The starting design was an antibody Fv directed at the molybdopterin synthase sulfur carrier subunit from a bacterium of the FCB group.

Target sequence: MTVSVKLFATLRKYLPDDAINKTASIILDDPATTDDIVESMGIPDGHVHLILINGKHAESGSKIHDGEVISIFPPVAGGRN

Starting design: VH: QVQLQESGPGLVKPSETLSLTCTVSGFSVTGNEFHWVRQAPGKGLEWLGVIEGGIYPIYNTPFTSRLTISVDTSKNQFSLKLSSVTAADTAVYYCARDYDLSFDHWGQGTLVTVSS VL: EIVLTQSPDFQSVTPKEKVTITCRASQSVGTKLHWYQQKPDQSPKLLIKHASTLHSGIPSRFSGSGSGTDFTLTINSLEAEDAATYYCQQSNSEPYTFGQGTKLEIK

Folding the sequences together gives this model.
């Protein structure tokens, strides 16, 4: 399967060099979960706060499907929300 | 055609809240990144912040306690509120679209004067 | 925070001359360095993105170079309409920062 993964804020450093507009295409074996994305991109567990699948909140370990759009956000560091 | 337009009161009293809206046409505020930047009269550009993905605020350090950026998807707008203003907050306020890490579209800017 | 220092702060120039403006970053920004032109009473306008890529609709007399910490904006054969203030800006890390600006005037 192929998914589009967008990384926000400090997570941008985990994007591959060919990413455009904070977005990378990630190829995964079927079946796959959000944990497989995090692992594939080398993102440390403590650096993920929120995951969206097609704009909707997803729990850790949620199943993903071909063509989905995944957004990943880090914890808010010491600032006002 | 893409257009950004800032709107809001041009005069704000000290200690009150400055409130501005950026109205976006030609893009959805959903799936695009829009930032606030300001420029005091005769001075340089100062980045204020962004609300990434419509949910994740990132503010410049001096503003973390006073700044709120929010999105209204139903009106295709995003907004700035800056509390407890002083004369130092007098500036032209711009909204700008971030595409692939550069600001390719800017609003016309709106002058906000903080004065008793 | 990444500080961007432009040089010079101000330059008075004759039309058709070559103009060079530099931007130095306090730490590496890779190629995530962009240049804007701002004319009096106008919004900033993107000129160069990602250190060296000319933005759509910008005249080819503008060019950019550099990576890491040292960047240059060049105007080959200055036109009168290029009288403006020029800013570099980094987007490598938040907070995004701008240089202090370089004002060009026509002699």
């Amino acid at each position: 399967m192929t998914v589009s993964v967008k990384l926000f804020a400090t997570l941008r450093k985990y994007l591959p060099d060919d990413a455009i507009n904070k977005t990378a295409s990630i190829i995964l074996d079927d079946p796959a979960t959000t944990d497989d994305i995090v692992e594939s991109m080398g993102i440390p567990d403590g650096h993920v706060h929120l995951i969206l699948i097609n704009g909707k909140h997803a729990e850790s370990g949620s199943k993903i499907h071909d063509g989905e759009v995944i957004s990943i956000f880090p914890p808010v560091a010491g600032g006002r929300n | 055609q893409v257009q950004l337009q800032e709107s809001g009161p041009g005069l704000v009293k000290p200690s009150e809240t400055l409130s501005l809206t950026c109205t976006v046409s030609g893009f959805s505020v959903t799936g695009n990144e829009f930032h606030w930047v300001r420029q005091a009269p005769g001075k340089g550009l100062e980045w204020l912040g962004v609300i990434e993905g419509g949910i994740y605020p990132i503010y410049n350090t001096p503003f973390t306690s006073r700044l709120t950026i929010s999105v209204d998807t139903s009106k295709n707008q995003f907004s700035l509120k800056l509390s407890s203003v002083t004369a130092a907050d007098t500036a032209v306020y711009y909204c700008a679209r971030d595409y692939d890490l550069s600001f390719d579209h800017w609003g016309q800017g709106t002058l906000v004067t903080v004065s008793s | 925070e990444i500080v961007l220092t432009q040089s010079p702060d101000f330059q008075s120039v004759t039309p058709k001359e070559k103009v060079t403006i530099t931007c130095r970053a306090s730490q590496s920004v890779g190629t995530k360095l962009h240049w804007y032109q701002q004319k009096p009473d106008q919004s900033p306008k993107l000129l160069i993105k990602h250190a060296s890529t000319l933005h759509s609709g910008i005249p080819s007399r503008f060019s950019g170079s550099g990576s890491g910490t040292d960047f240059t904006l060049t105007i080959n054969s200055l036109e009168a309409e290029d009288a403006a203030t020029y800013y570099c800006q980094q987007s490598n890390s938040e907070p995004y920062t701008f240089g202090q600006g370089t004002k060009l005037e026509i002699k």

Every structure and binding outcome here was computed, and none was measured. Numbering is sequential along each chain, and antibody residues are labelled VH or VL.

In the starting model, VH Ile55, Tyr56 and Ile58 of CDR-H2 covered a nonpolar target patch comprising Ala9, Leu50 and Phe73 through Val76. In CDR-H3, VH Tyr99 and Asp100 lay against the target loop around Asn21. Salt bridges joined VH Glu52 and Asp98 to target Lys22, and VL Glu94 to target Arg12. Each candidate was made from, and compared with, the best design so far, called the template.

The first candidate carried serine in place of VH Asp100, and the model suggested that it hindered recognition of the target. The aspartate had rested against target Ile20 and Asn21, hydrogen bonding to Asn21 through both its backbone and its side chain. The serine variant could not be placed reliably, so what became of those interactions was unclear. The starting design remained the template.

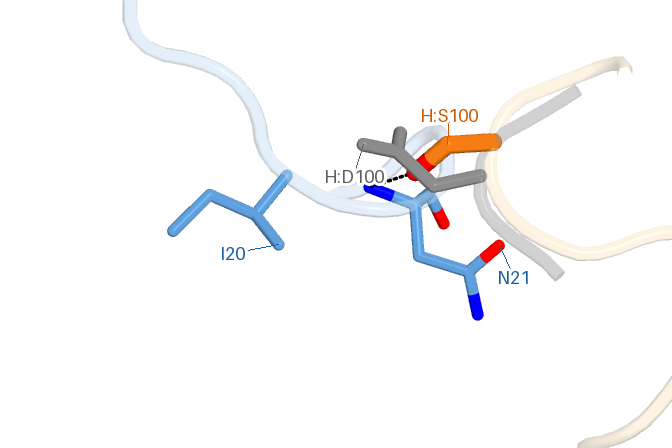
Serine in place of VH Asp100 near target Ile20 and Asn21, with the old side chain gray, the new one orange and target residues blue. In every panel, a dashed line is a polar contact in that particular model; the text goes by what most predictions agree on, which may be fewer bonds.

Glutamate in place of VH Asp98 was predicted to be favorable for binding. Both acids formed a salt bridge with target Lys22, but glutamate is one methylene longer and may have reached it more comfortably. Elsewhere, VH Leu101 lost contact with target Arg12, and VL Lys32 brought a like charge near that arginine, neither an obvious benefit. This candidate became the template.

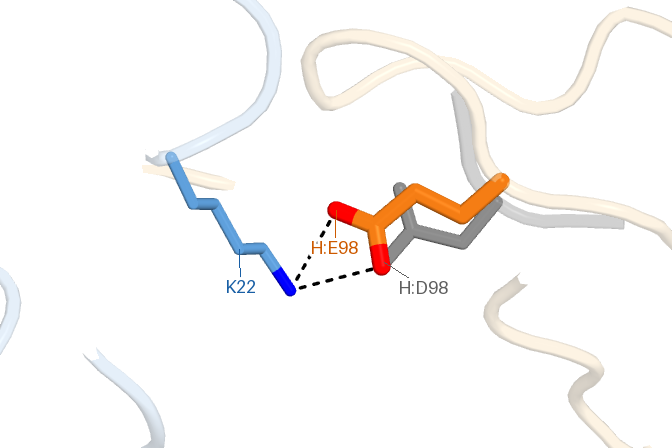
Glutamate in place of VH Asp98, with target Lys22.

In terms of predicted binding, aspartates in place of both VH Glu33 and VL Glu94 were neither a gain nor a loss. The shorter acids kept their respective salt bridges to target Lys6 and Arg12, and VH Asp33 also paired with target Lys22. Meanwhile, target Arg12 was no longer near VL Lys32 but lost its hydrogen bonds to the backbone of VL Ser91 and Asn92. These changes may have cancelled, and neither substitution was kept.

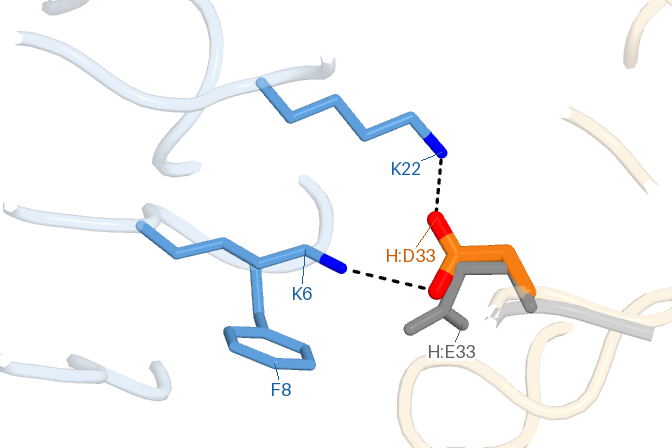
Aspartate in place of VH Glu33, with target Lys6, Phe8 and Lys22.

The computed verdict on threonine in place of VH Asp100 was a probable loss in affinity. Threonine still touched target Asn21 and bonded to it through its own backbone, but the contact with target Ile20 and the side-chain hydrogen bond to the target backbone were gone. A hydroxyl on a branched side chain seemed a poor stand-in for the carboxylate, and aspartate stayed.

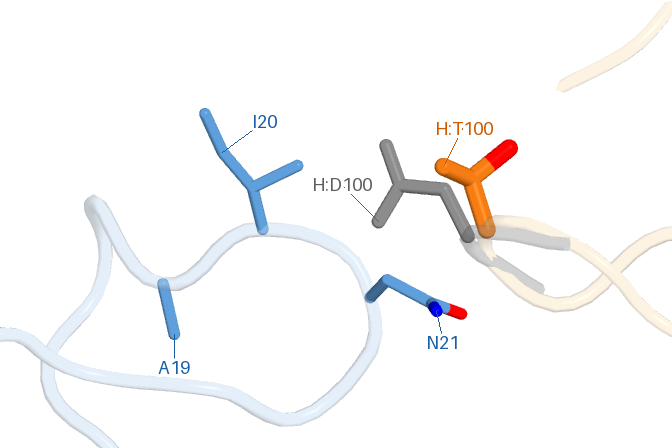
Threonine in place of VH Asp100, with target Ala19, Ile20 and Asn21.

Valine in place of VL Glu94 was expected to make the antibody neither a tighter nor a looser binder. The salt bridge to target Arg12 disappeared, as did that arginine's bond to the VL Asn92 backbone, and valine found no lasting partner. New hydrogen bonds, from VL Tyr96 to target Arg12 and from VH Tyr56 to the backbone of target Ala77, may have compensated. The template was unchanged.

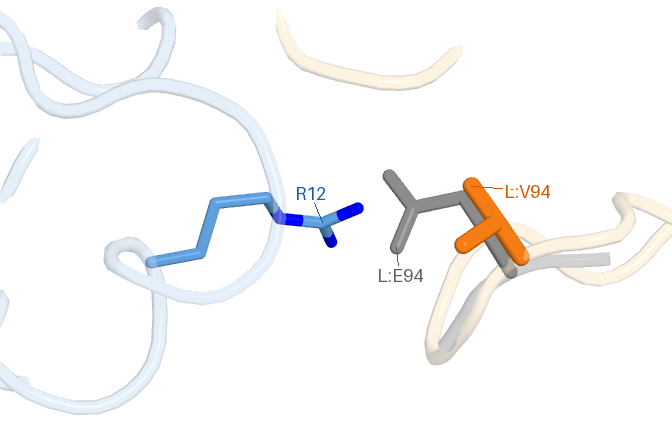
Valine in place of VL Glu94, with target Arg12.

Computationally, the candidate with tyrosine in place of VH Leu101 bound comparably to the template. Leucine had leaned on target Lys22, whereas the larger ring reached target Arg12 as well. That arginine gained a salt bridge with VH Glu52 and left the vicinity of VL Lys32, but gave up its bonds to the VL Ser91 and Asn92 backbone. The exchange appeared even, and leucine was retained.

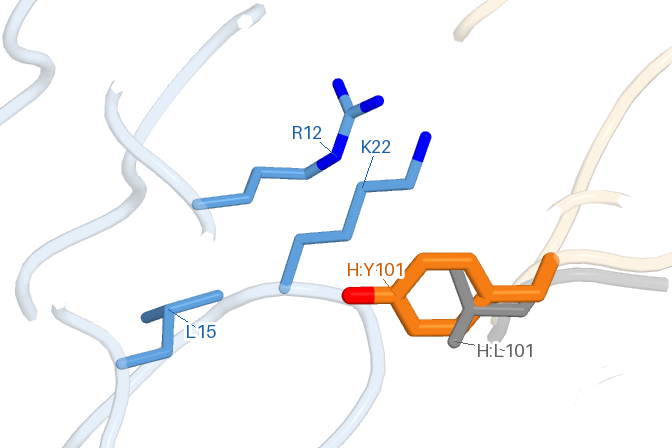
Tyrosine in place of VH Leu101, with target Arg12, Leu15 and Lys22.

The model suggested that alanine in place of VL Ser93 did not affect recognition. Either residue only grazed target Arg12, so the serine hydroxyl probably contributed little. Alanine was not carried forward.

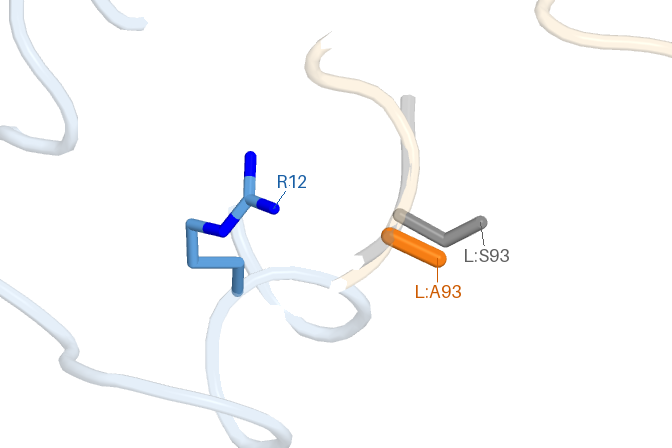
Alanine in place of VL Ser93, with target Arg12.

Asparagine in place of VH Gly54 had no appreciable effect on predicted binding. Although next to the CDR-H2 residues covering the nonpolar patch, neither glycine nor asparagine engaged the target consistently. The loop apparently had room for a side chain but no use for this one, and glycine stayed.

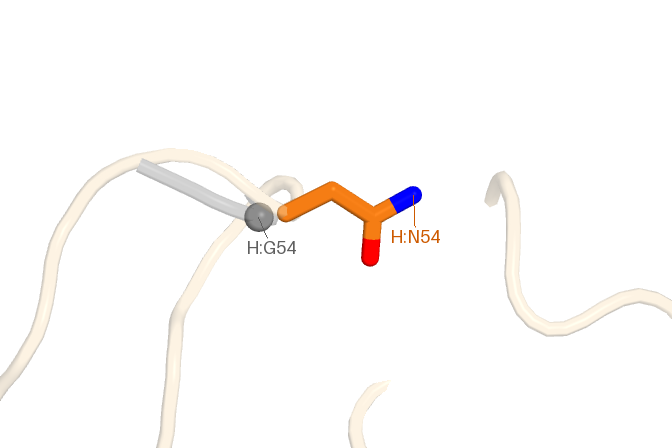
Asparagine in place of VH Gly54, with no target residue close enough to be drawn.

For modelled binding, leucine in place of VH Ile51 was neither a step forward nor a step back. The swap moved a branch point while preserving size and hydrophobicity, and neither isomer made persistent contact with the target. The template kept isoleucine.

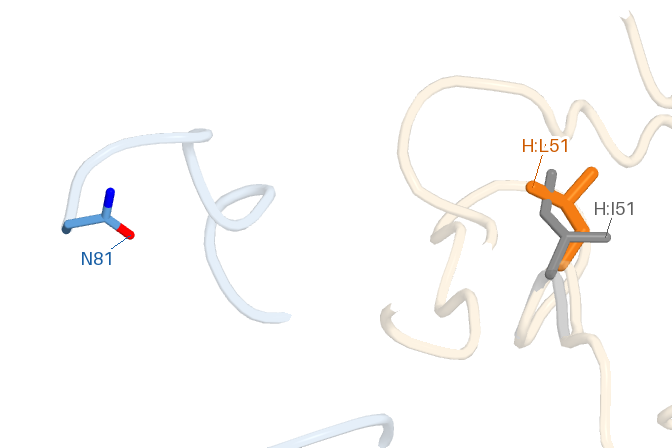
Leucine in place of VH Ile51, with target Asn81.

Leucine in place of VH Tyr99, together with glutamine in place of VH Asp100, read as a large loss in predicted affinity. Both original residues had held target Asn21, and without them the model settled on no dependable arrangement of the complex. The loss could not be divided between the substitutions, and both were dropped.

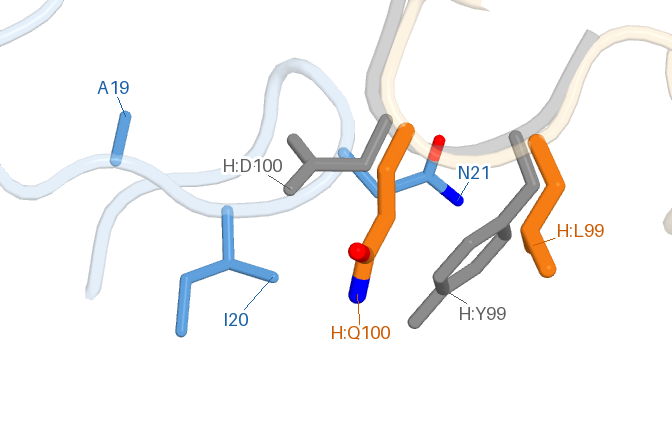
Leucine and glutamine in place of VH Tyr99 and Asp100, with target Ala19, Ile20 and Asn21.

Glutamine in place of VL Ser93 likely left binding neither tighter nor looser, according to the prediction. Like serine and alanine, the longer amide merely brushed target Arg12, suggesting a tolerant position at the edge of the interface. Serine remained.

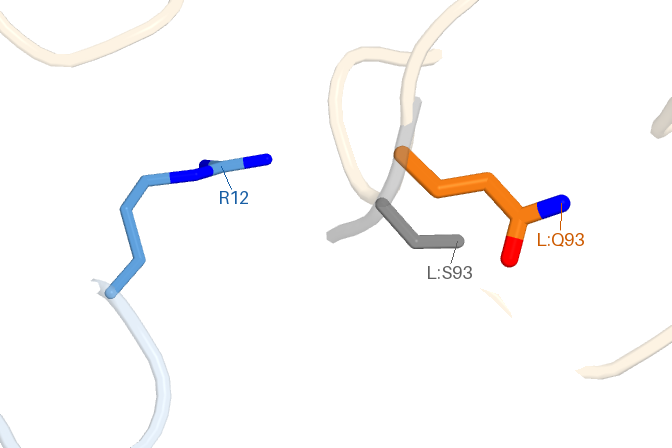
Glutamine in place of VL Ser93, with target Arg12.

In the computation, the candidate with aspartate in place of VL Asn92 bound more favorably than the template. Both residues hydrogen bonded to target Arg12 through their backbone, so direct contacts did not explain the gain. One plausible reason was electrostatic, since the new negative charge lay in a region where target Arg12 and VL Lys32 sat close together. This candidate became the template, with VH Glu98 retained.

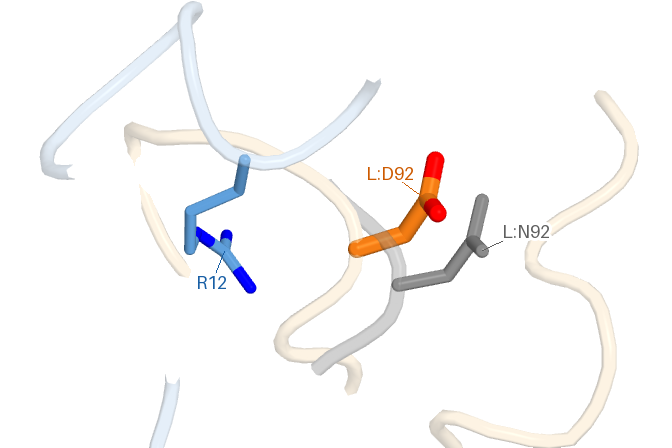
Aspartate in place of VL Asn92, with target Arg12.

The model suggested that threonine in place of VH Ile55, combined with serine in place of VH Tyr56, hindered recognition. In the template, isoleucine pressed against target Leu52 and Phe73, while tyrosine covered target Phe73, Pro74 and Val76 and hydrogen bonded to the backbone of target Pro74 and Pro75. Threonine only skimmed target Leu50 and Phe73, and serine kept just the contact with the latter. The small polar pair probably left this patch poorly covered, though neither substitution was tried alone. Both were discarded.

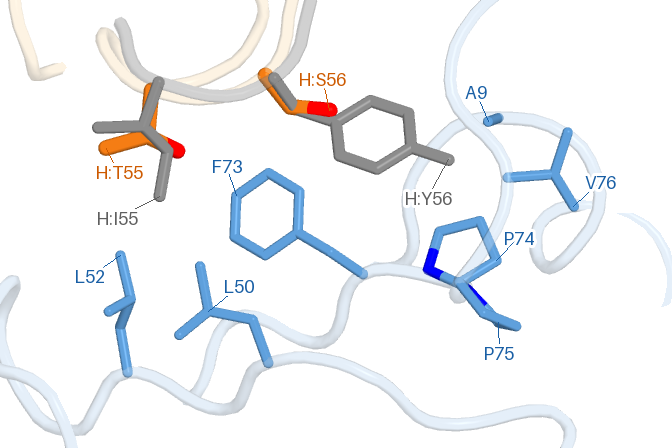
Threonine and serine in place of VH Ile55 and Tyr56, with target Ala9, Leu50, Leu52 and Phe73 through Val76.

Methionine in place of VH Asp100 was predicted to be strongly unfavorable. It preserved the contacts with target Ile20 and Asn21 and the hydrogen bond made by its own backbone. However, the side-chain bond to the backbone of target Asn21 vanished, and VH Tyr99 lost its hold on that residue. Filling the space was apparently insufficient without aspartate's compact hydrogen-bond acceptor, and the template stood.

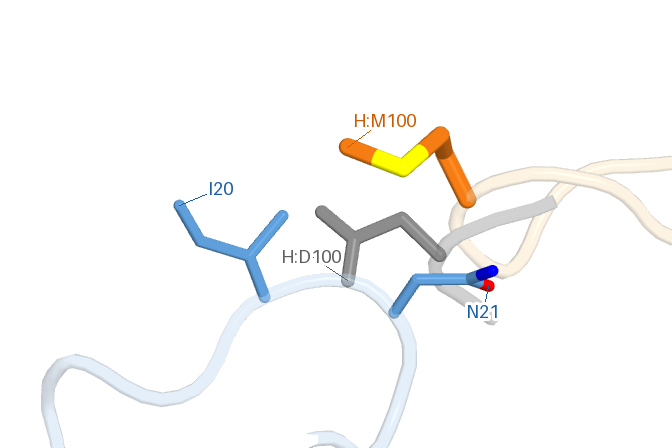
Methionine in place of VH Asp100, with target Ile20 and Asn21.

In terms of predicted binding, serine in place of VH Tyr99 was a step backward. The aromatic ring had lain against target Asn21, which serine scarcely reached, and VH Tyr56 also lost its bond to the backbone of target Pro74. A broad side chain seemed useful here, and tyrosine was kept.

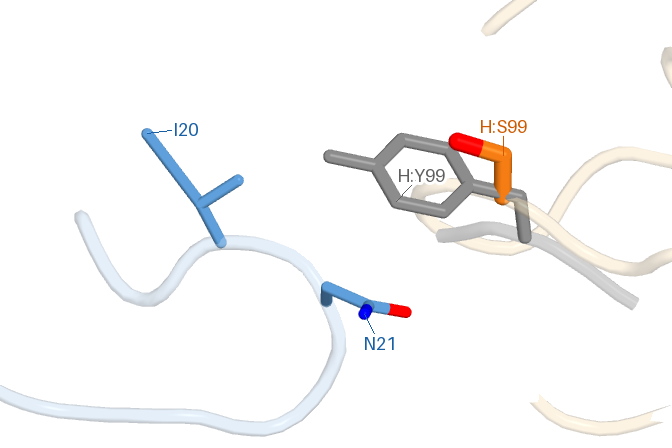
Serine in place of VH Tyr99, with target Ile20 and Asn21.

The computed verdict on valine in place of VL Glu94, together with leucine in place of VL Pro95, was a probable gain in affinity. Valine gave up the salt bridge to target Arg12 and settled against target Ala9 and Thr10, while VL Tyr96 gained a hydrogen bond to the arginine. The bonds from the VL Asp92 backbone to target Arg12 and from VH Tyr56 to target Pro74 were lost. Neither proline nor leucine held the target, but removing proline's constraint may have helped the loop seat the valine. Valine alone had been neutral on an earlier template and leucine was never tried alone, so the credit went to the pair, and both were kept.

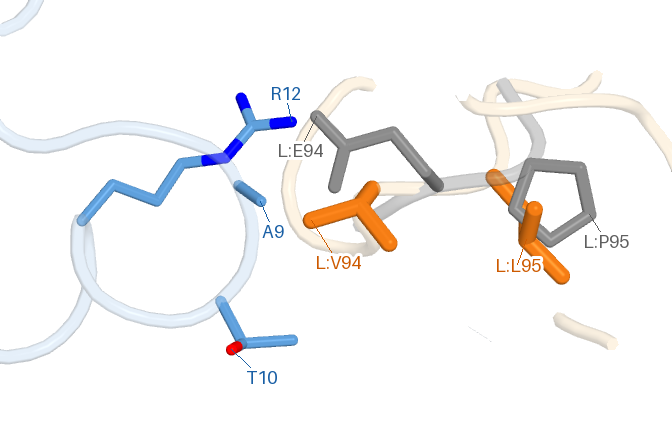
Valine and leucine in place of VL Glu94 and Pro95, with target Ala9, Thr10 and Arg12.

The best design of the series thus carried VH Glu98 with VL Asp92, Val94 and Leu95. It was predicted to bind far better than the starting design, and its interface was modelled with confidence.

Final design: VH: QVQLQESGPGLVKPSETLSLTCTVSGFSVTGNEFHWVRQAPGKGLEWLGVIEGGIYPIYNTPFTSRLTISVDTSKNQFSLKLSSVTAADTAVYYCAREYDLSFDHWGQGTLVTVSS VL: EIVLTQSPDFQSVTPKEKVTITCRASQSVGTKLHWYQQKPDQSPKLLIKHASTLHSGIPSRFSGSGSGTDFTLTINSLEAEDAATYYCQQSDSVLYTFGQGTKLEIK

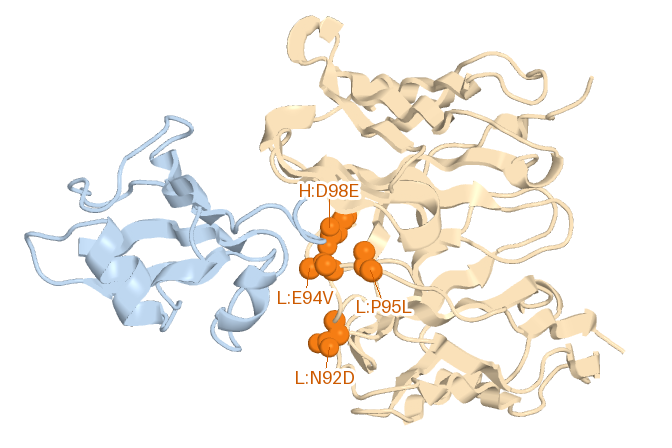
The whole final complex, with the target pale blue, the antibody pale orange and side chains that differ from the start as orange spheres.

Overall, the predictions favored acidic side chains facing the target's lysines, with VH Glu52 and Glu98 at target Lys22 and VH Glu33 at target Lys6. They favored large nonpolar or aromatic residues, VH Ile55 and Tyr56, over the patch around target Phe73. At target Asn21, they preferred the ring of VH Tyr99 beside the short carboxylate of VH Asp100. Around target Arg12, the best arrangement combined hydrogen bonds from the VL Ser91 backbone and VL Tyr96 with an acid at VL position 92 and the VL Val94 and Leu95 pair. The substitutions tried at VH positions 51, 54 and 101 and VL position 93 mattered little. The changes to avoid, by these predictions, were shrinking VH Tyr99, making the VH Ile55 and Tyr56 pair small and polar, and above all replacing VH Asp100.